Biochemist: The target is a histidine kinase from Eubacteriales, possibly a single domain of it: MREDKSMLETLEQWGCETEKTMERFLDDKEFYQECYDLFIGGEGLEHLKCELDEGRITDAFVNAHGMKGTASNLGLVPIANILSKIVEPLRAGKTDGVMEQYDQLCEIWKKYATLCKNN

The starting minibinder is: MREEKKEFASDSRELFKLLLTYFARRSGPISSFSRRMLEAFEEGKLSREVLEEFMEELLGMIQEAEEKGDEREAARLEILAKAIEGFMEELEQ

This is the structural model for those sequences.
């Protein structure tokens, strides 16, 4: 199987930034994979949904903003772009359109979870 | 326009947190170190002086990893050290 080759090639095909990202991780693919799994396999989406459902706009903003920064550090450009569309309304104290973007984030997240090693 | 903004400044903070979260799930001194830093970060207590103390501790762990021949661990800790330096630079504006 060519799983390792498939991950980075797949991320590039999805529009992710892999070159500068791997330089940041000193070309340590195993370390990158572990950090990727920590982020994608984490509970960020569930926490964000709870914050939005409870009307905790400031908490949701802080969470979404942090998730965007993490996605950027991992080179996950499409995820960071959707998160930007969540972050900006929340920064202004507004929720217009946020749940639509959250639903799109969940869809793309499922796609990215397929690249996690053992979940 | 002078210099275009670099995404790196906000990235240093999030890379710093990501790496500490990774190391907090390990065992040994790096785990307790990382949890202490994360707690101080969340409480807003990471002044330059505190960061310098954490950096000295981290450099000690890097030296120990090198002495044991654990080159992969030493390299990963160096990435964390660079992220801490980036965060310290952000505090200085």
């Amino acid at each position: 199987m060519r799983e390792d080759k498939s991950m980075l090639e797949t991320l590039e095909q999805w529009g992710c930034e892999t070159e500068k990202t791997m330089e940041r991780f000193l070309d340590d693919k195993e370390f990158y994979q572990e950090c990727y799994d920590l982020f994608i396999g984490g509970e960020g989406l569930e926490h964000l949904k709870c914050e939005l459902d409870e009307g905790r706009i400031t908490d949701a903003f802080v969470n979404a903003h942090g998730m965007k920064g993490t996605a950027s550090n991992l080179g996950l450009v499409p995820i960071a772009n959707i998160l930007s569309k969540i972050v900006e309304p929340l920064r202004a104290g507004k929720t217009d359109g946020v749940m639509e973007q959250y639903d799109q984030l969940c869809e793309i997240w499922k796609k990215y979870a397929t690249l996690c090693k053992n979940n | 326009m002078r210099e275009e903004k670099k995404e790196f400044a906000s990235d240093s903070r999030e890379l710093f947190k990501l790496l500490l979260t990774y190391f907090a799930r390990r065992s040994g001194p790096i785990s307790s170190f990382s949890r202490r830093m994360l707690e101080a970060f969340e409480e807003g207590k990471l002044s330059r002086e505190v960061l310098e103390e954490f950096m000295e501790e981290l450099l000690g762990m890097i030296q120990e990893a090198e002495e044991k021949g654990d080159e992969r661990e030493a390299a990963r800790l160096e990435i964390l050290a660079k992220a801490i330096e980036g965060f310290m630079e952000e505090l200085e504006q």

Where do they meet?

Structural biologist: Binder helix 1 lies across the target's helices, from Phe31 and Leu38 to Gly66 and Asn73. Helix 4 covers target Phe25, Leu26 and Phe31, beside acidic Asp28 and Glu30. All structures and binding effects here are computed, not measured.

Biochemist: Call the best design so far the reference. Does the binder variant Glu14Tyr + Ser31Ala gain or lose affinity?

Structural biologist: It gains predicted affinity and becomes the reference. Tyr14 keeps glutamate's contacts with target Gly66 and Gly69, and adds packing and a hydrogen bond to His65. That may explain the gain, though Ser31Ala, off the interface, could contribute.

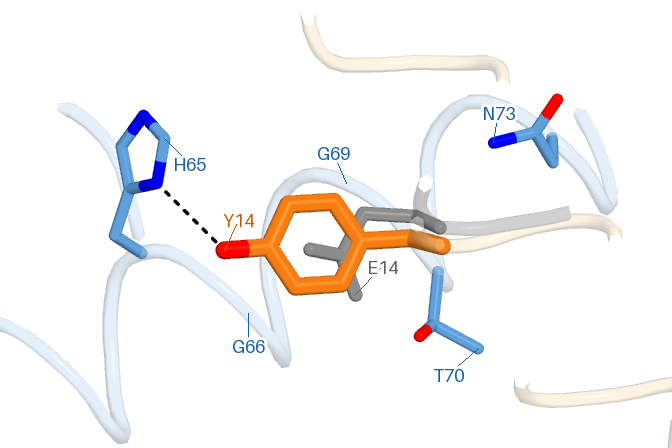
Glu14Tyr near target His65, Gly66 and Gly69, with the old side chain gray, the new orange and target residues blue. In every panel, a dashed line is a polar contact in that particular model; the description keeps to bonds found in a majority of the models.

Biochemist: With Tyr14Arg + Arg72Leu, would the binder hold on more firmly?

Structural biologist: No, far less firmly, by prediction. The binder sits differently: Arg14 leaves the target's His65 patch for Leu38, while position 72 goes from grazing target Asp28 to resting against Glu23.

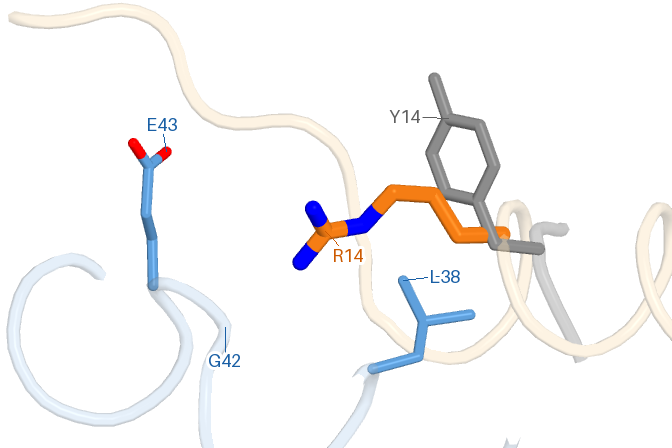
Tyr14Arg near target Leu38, Gly42 and Glu43, with the old binder overlaid on the new pose.

Biochemist: Is Ala75Arg + Ile79Val harmful or helpful?

Structural biologist: Helpful, the predictions say, so both carry forward. Arg75 lies against target Leu26, which alanine hardly reached, and the smaller Val79 still covers Phe25, Leu26 and Phe31. Binder Arg76 also gains a salt bridge to target Glu34.

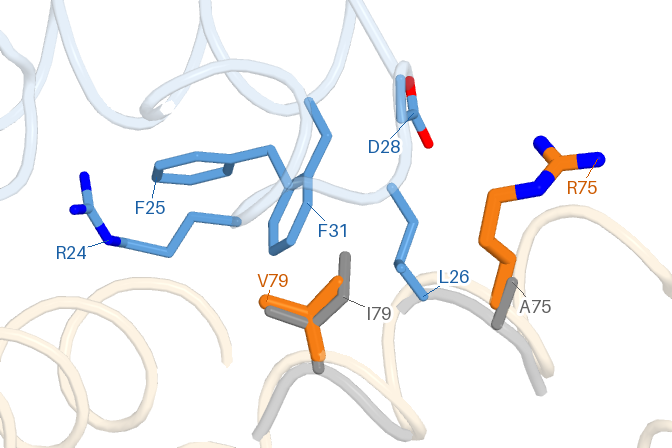
Ala75Arg + Ile79Val near target Phe25, Leu26 and Phe31.

Biochemist: Assume Leu18Arg + Leu19Glu were introduced. Is binding predicted to drop?

Structural biologist: Yes, steeply, and the binder cannot be placed reliably. In the reference, Leu18 meets target Cys35, Leu38, Thr70 and Leu74, and Leu19 meets Phe31. Burying charges on that largely nonpolar surface is probably costly.

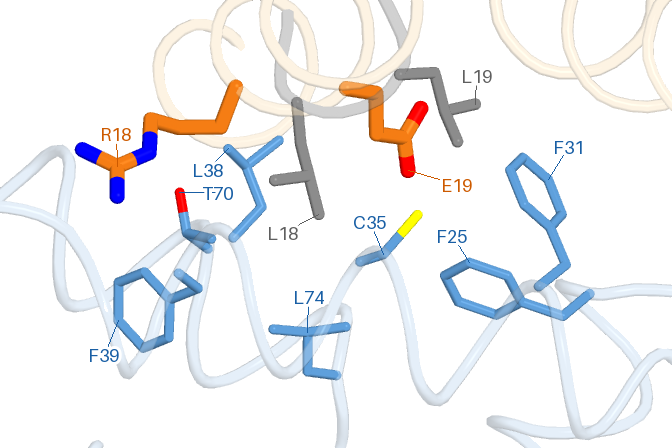
Leu18Arg + Leu19Glu overlaid on the earlier pose, near target Phe31, Cys35 and Leu74.

Biochemist: Tell me whether Arg25Asn + Arg76Phe gains or loses affinity.

Structural biologist: It loses much of its predicted affinity. Phe76 still touches target Phe31 but cannot make arginine's salt bridges to Asp28 and Glu34, and the shorter Asn25 nearly lets go of target Leu38. Either could matter.

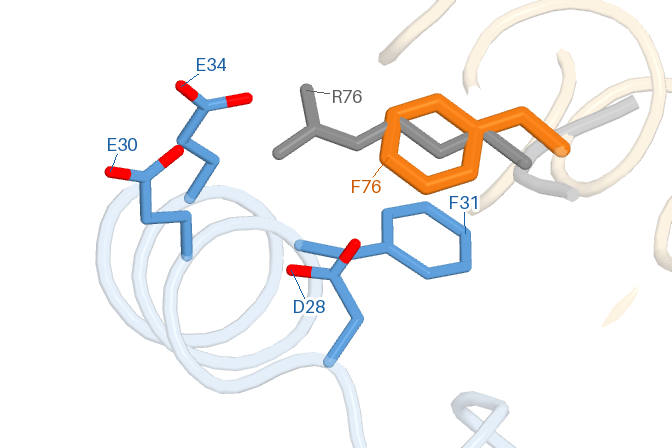
Arg76Phe near target Asp28, Phe31 and Glu34.

Biochemist: Would Leu15Gln + Arg75Glu give a firmer hold?

Structural biologist: No, a far weaker one is predicted, with no dependable placement. The reference's Leu15 rests on target Arg24, Phe25 and Asn73, and its Arg75 on Leu26. Glutamine may pack poorly, and glutamate may repel nearby target Asp28.

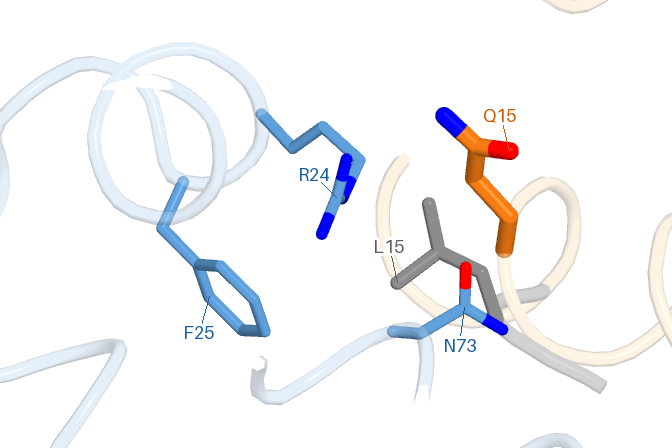
Leu15Gln near target Arg24, Phe25 and Asn73.

Biochemist: Does Arg75His + Val79Ala harm or help?

Structural biologist: It harms modelled binding greatly. His75 keeps target Leu26, but Ala79 loses Phe25 and Leu26, retaining only Phe31. The binder shifts and helix 1 sheds contacts, suggesting that valine's bulk helps seat it.

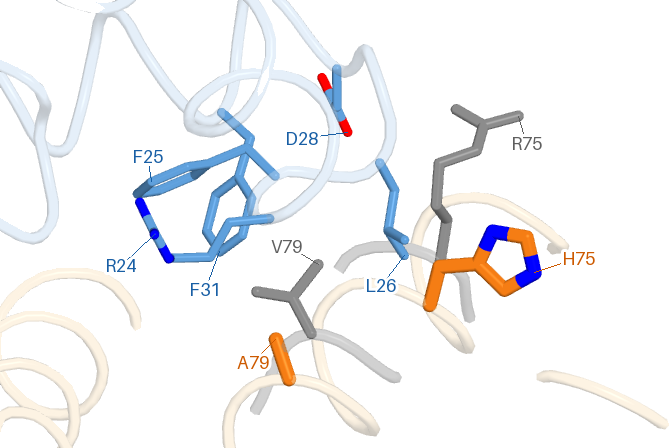
Arg75His + Val79Ala near target Phe25, Leu26 and Phe31.

Biochemist: Suppose Arg25Gly + Arg75Phe. Is binding expected to drop?

Structural biologist: Yes, sharply. Phe75 spreads from target Leu26 onto Phe25 and Phe31, but Gly25 loses target Leu38. The binder shifts, bringing its Phe8 onto the target and breaking Asp11's backbone hydrogen bond to target Asn73. Glycine may also loosen helix 1.

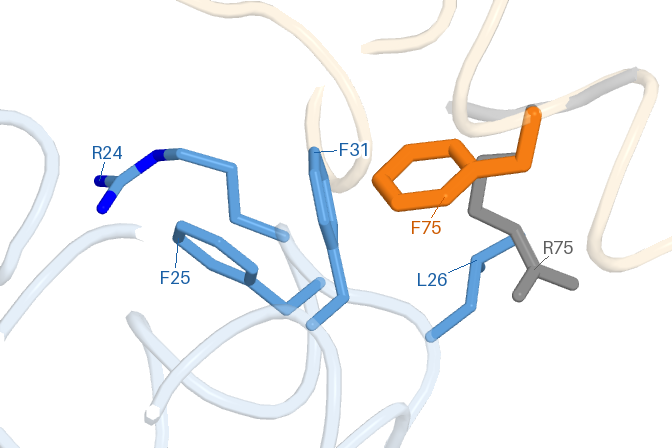
Arg75Phe near target Phe25, Leu26 and Phe31, with the old binder overlaid on the new pose.

Biochemist: Does Leu15Asn + Leu19Asp gain affinity or lose it?

Structural biologist: It loses heavily in the prediction, and its position becomes uncertain. Short polar side chains probably cannot replace the leucines covering target Phe25 and Phe31.

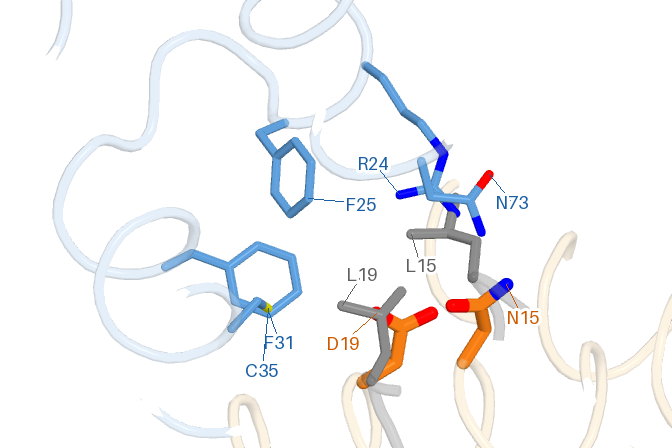
Leu15Asn + Leu19Asp near target Phe25, Phe31 and Asn73.

Biochemist: Would the binder grip more firmly with Lys6Val + Leu15Gln?

Structural biologist: No, the computed grip is much weaker. The binder shifts, and Gln15 keeps target Asn73 but loses Arg24 and Phe25. Val6 gives up only a glancing contact with target His65, so I suspect position 15.

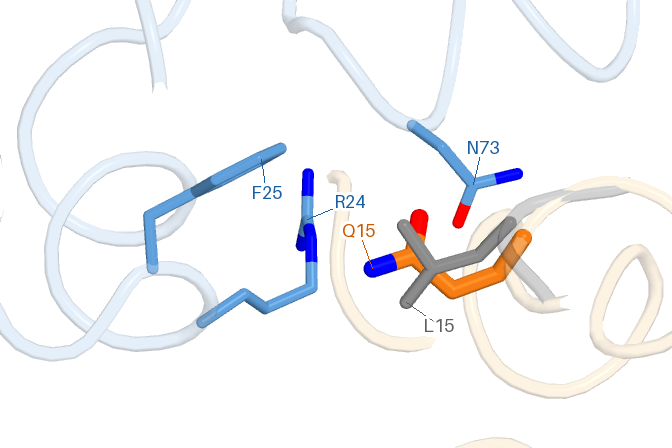
Leu15Gln near target Arg24, Phe25 and Asn73.

Biochemist: Is Tyr14Asp + Met61Leu harmful or helpful?

Structural biologist: Helpful, as modelled, and this becomes the reference. Asp14 stays against target Gly66 and Gly69 but gives up His65, and binder Arg76 loses its bridge to target Glu34. Position 61, in helix 3, remains off the interface. The contacts don't explain the gain.

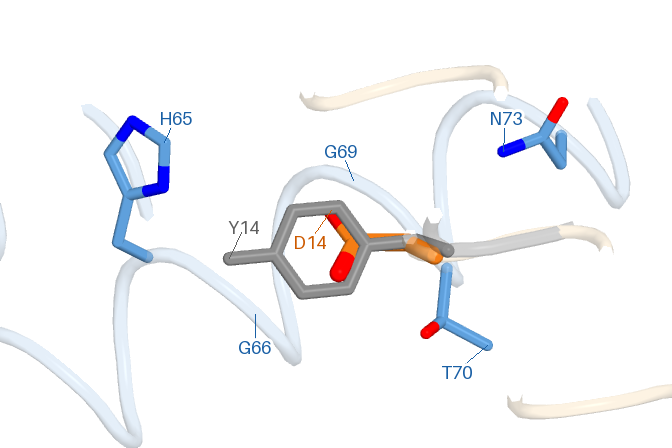
Tyr14Asp near target His65, Gly66 and Gly69.

Biochemist: Assume Leu15Gly + Leu59Ala. Does predicted binding drop?

Structural biologist: Yes, it drops. Lacking a side chain, Gly15 loses target Arg24 and only brushes Asn73. Position 59 has no lasting target contact, though alanine could alter the binder's own packing.

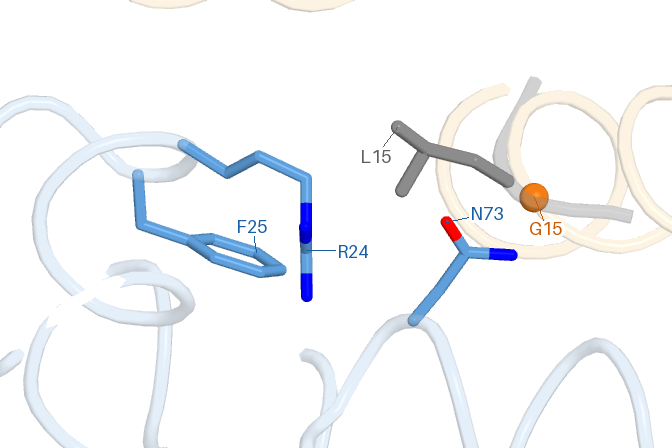
Leu15Gly near target Arg24, Phe25 and Asn73.

Biochemist: Tell me whether Asp11Leu + Thr21Leu gains or loses affinity.

Structural biologist: Neither; predicted affinity is about level, and the reference stays. Leu11 keeps the backbone hydrogen bond to target Asn73 and adds packing there, while position 21 still only skims target Leu38. Binder Tyr22 gains target Cys35 but loses its hydrogen bond to Glu34.

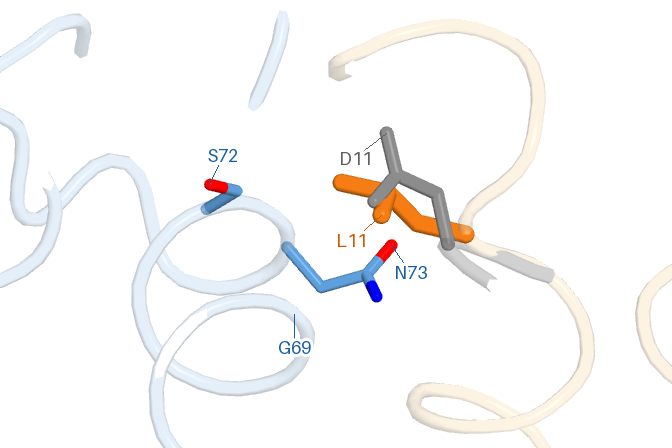
Asp11Leu near target Gly69, Ser72 and Asn73.

Biochemist: Would Ala40Leu + Glu78Lys hold the target more firmly?

Structural biologist: Yes, more firmly by prediction, and both substitutions are kept. Neither original residue steadily touches the target, and afterward Lys78 merely grazes its Leu26. However, binder Arg26 and Arg76 gain salt bridges to target Glu34, which loses its hydrogen bond to binder Tyr22, and Arg75 gains a bridge to target Asp28. A more positive helix 4 plausibly suits this acidic patch, though Leu40 may contribute.

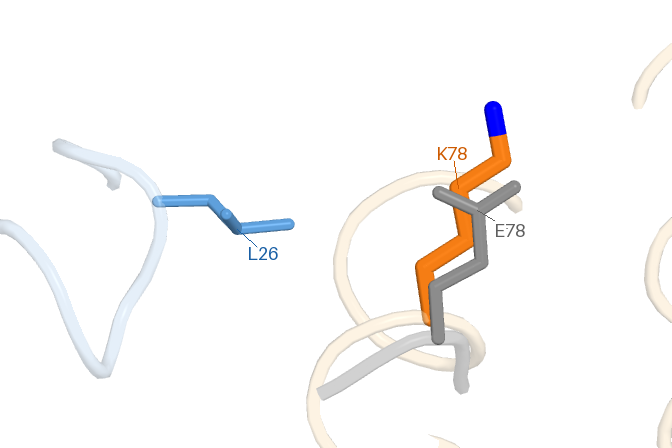
Glu78Lys near target Leu26.

Biochemist: Harmful or helpful: Asp11Leu + Leu15Gly?

Structural biologist: Very harmful, as computed. Both positions now scarcely reach target Asn73, so the backbone hydrogen bond and Leu15's packing disappear together. Binder Arg75 also loses its bridge to target Asp28.

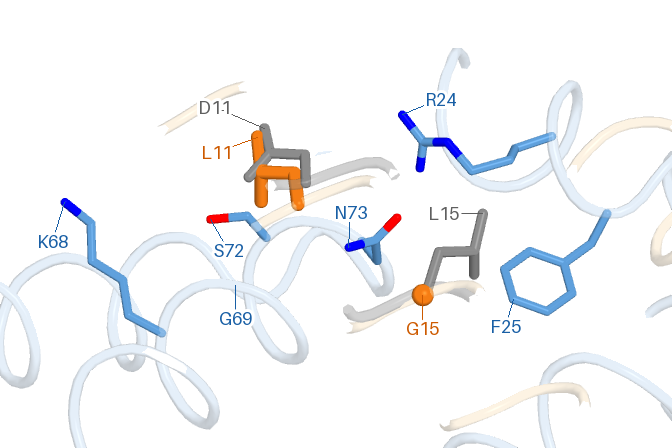
Asp11Leu + Leu15Gly near target Arg24, Ser72 and Asn73.

Biochemist: If Leu15Glu + Tyr22Phe were introduced, would predicted binding fall?

Structural biologist: Yes, a long way. Glu15 keeps target Asn73 but loses Arg24, despite their opposite charges. Phe22 retains target Phe31 and Glu34 while trading Leu38 for Cys35. Binder Leu18, Phe23 and Arg75 lose contacts too.

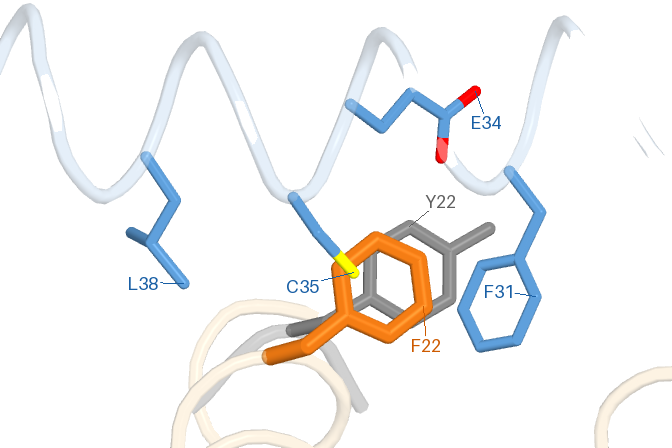
Tyr22Phe near target Phe31, Glu34, Cys35 and Leu38.

Biochemist: Does Phe41Leu + Arg72Lys gain or lose affinity?

Structural biologist: Neither; modelled affinity hardly moves, so the reference stands. Lys72 preserves the salt bridge to target Glu30, suggesting that either positive side chain serves. Position 41 stays off the interface.

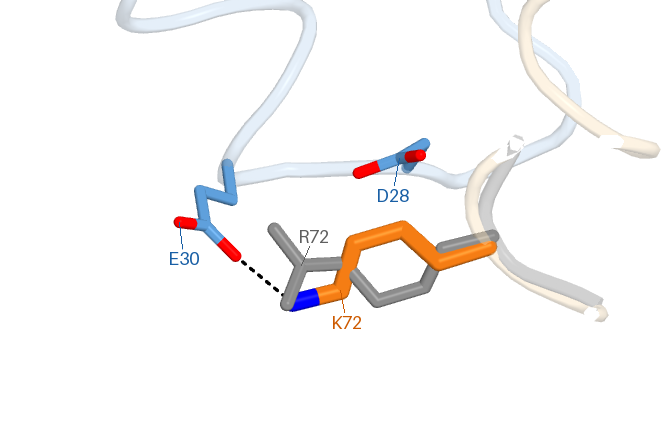
Arg72Lys near target Asp28 and Glu30.

Biochemist: Would Asp11Leu + Thr21Phe make the hold firmer?

Structural biologist: No, the expected hold is weaker. Leu11 keeps the backbone bond to target Asn73, and Phe21, despite its size, still only skims target Leu38. The cost may be indirect: binder Phe23 loses target Phe31, and binder Arg26 its bridge to target Glu34.

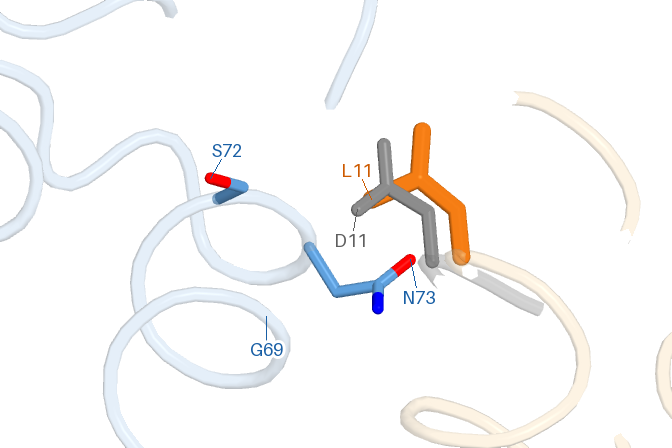
Asp11Leu near target Gly69, Ser72 and Asn73.

Biochemist: Is Leu18Thr + Arg75Asn harmful or helpful?

Structural biologist: Severely harmful to predicted binding. Thr18 loses target Leu74 and hardly reaches Cys35 and Thr70. Asn75 forfeits the bridge to target Asp28 and most contact with Leu26. Both replacements seem too short.

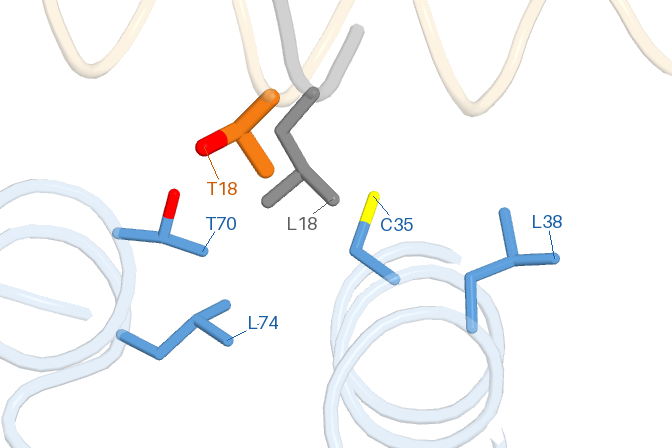
Leu18Thr near target Cys35, Thr70 and Leu74.

Biochemist: Which design is best overall?

Structural biologist: The one carrying Glu14Asp + Ser31Ala + Ala40Leu + Met61Leu + Ala75Arg + Glu78Lys + Ile79Val. It has a confidently modelled interface and far better predicted binding than the start: MREEKKEFASDSRDLFKLLLTYFARRSGPIASFSRRMLELFEEGKLSREVLEEFMEELLGLIQEAEEKGDEREARRLKVLAKAIEGFMEELEQ

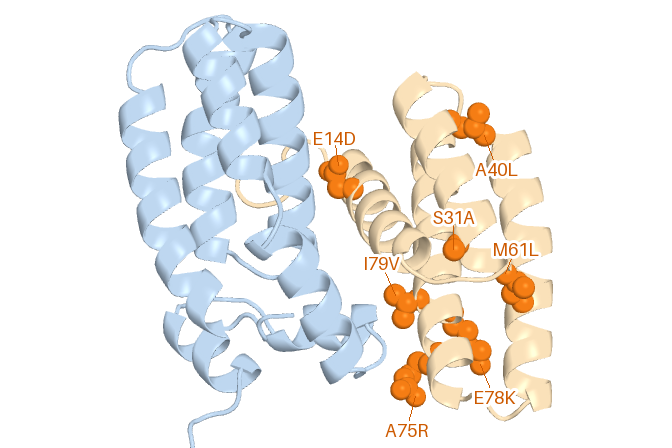
The final complex, target pale blue and binder pale orange, with side chains that differ from the start as orange spheres.

Biochemist: What does this target want from a binder?

Structural biologist: The predictions favor a nonpolar center: Leu15 against target Arg24 and Asn73, Leu18 against Cys35, Thr70 and Leu74, and Val79 against Phe25, Leu26 and Phe31. Binder Leu19, Tyr22 and Phe23 also surround target Phe31, while Arg25 reaches target Leu38. Alongside, they favor positive side chains at binder positions 26, 72, 75 and 76, facing target Asp28, Glu30 and Glu34. Binder position 14 accepts tyrosine or aspartate, and extra bulk at 21 brings no evident benefit.

Because the substitutions come in pairs, individual roles remain inferences. Still, the predictions argue against polar or charged residues at binder positions 15, 18 and 19, against glycine at 15 or alanine at 79, and against removing the arginines at 25, 75 and 76.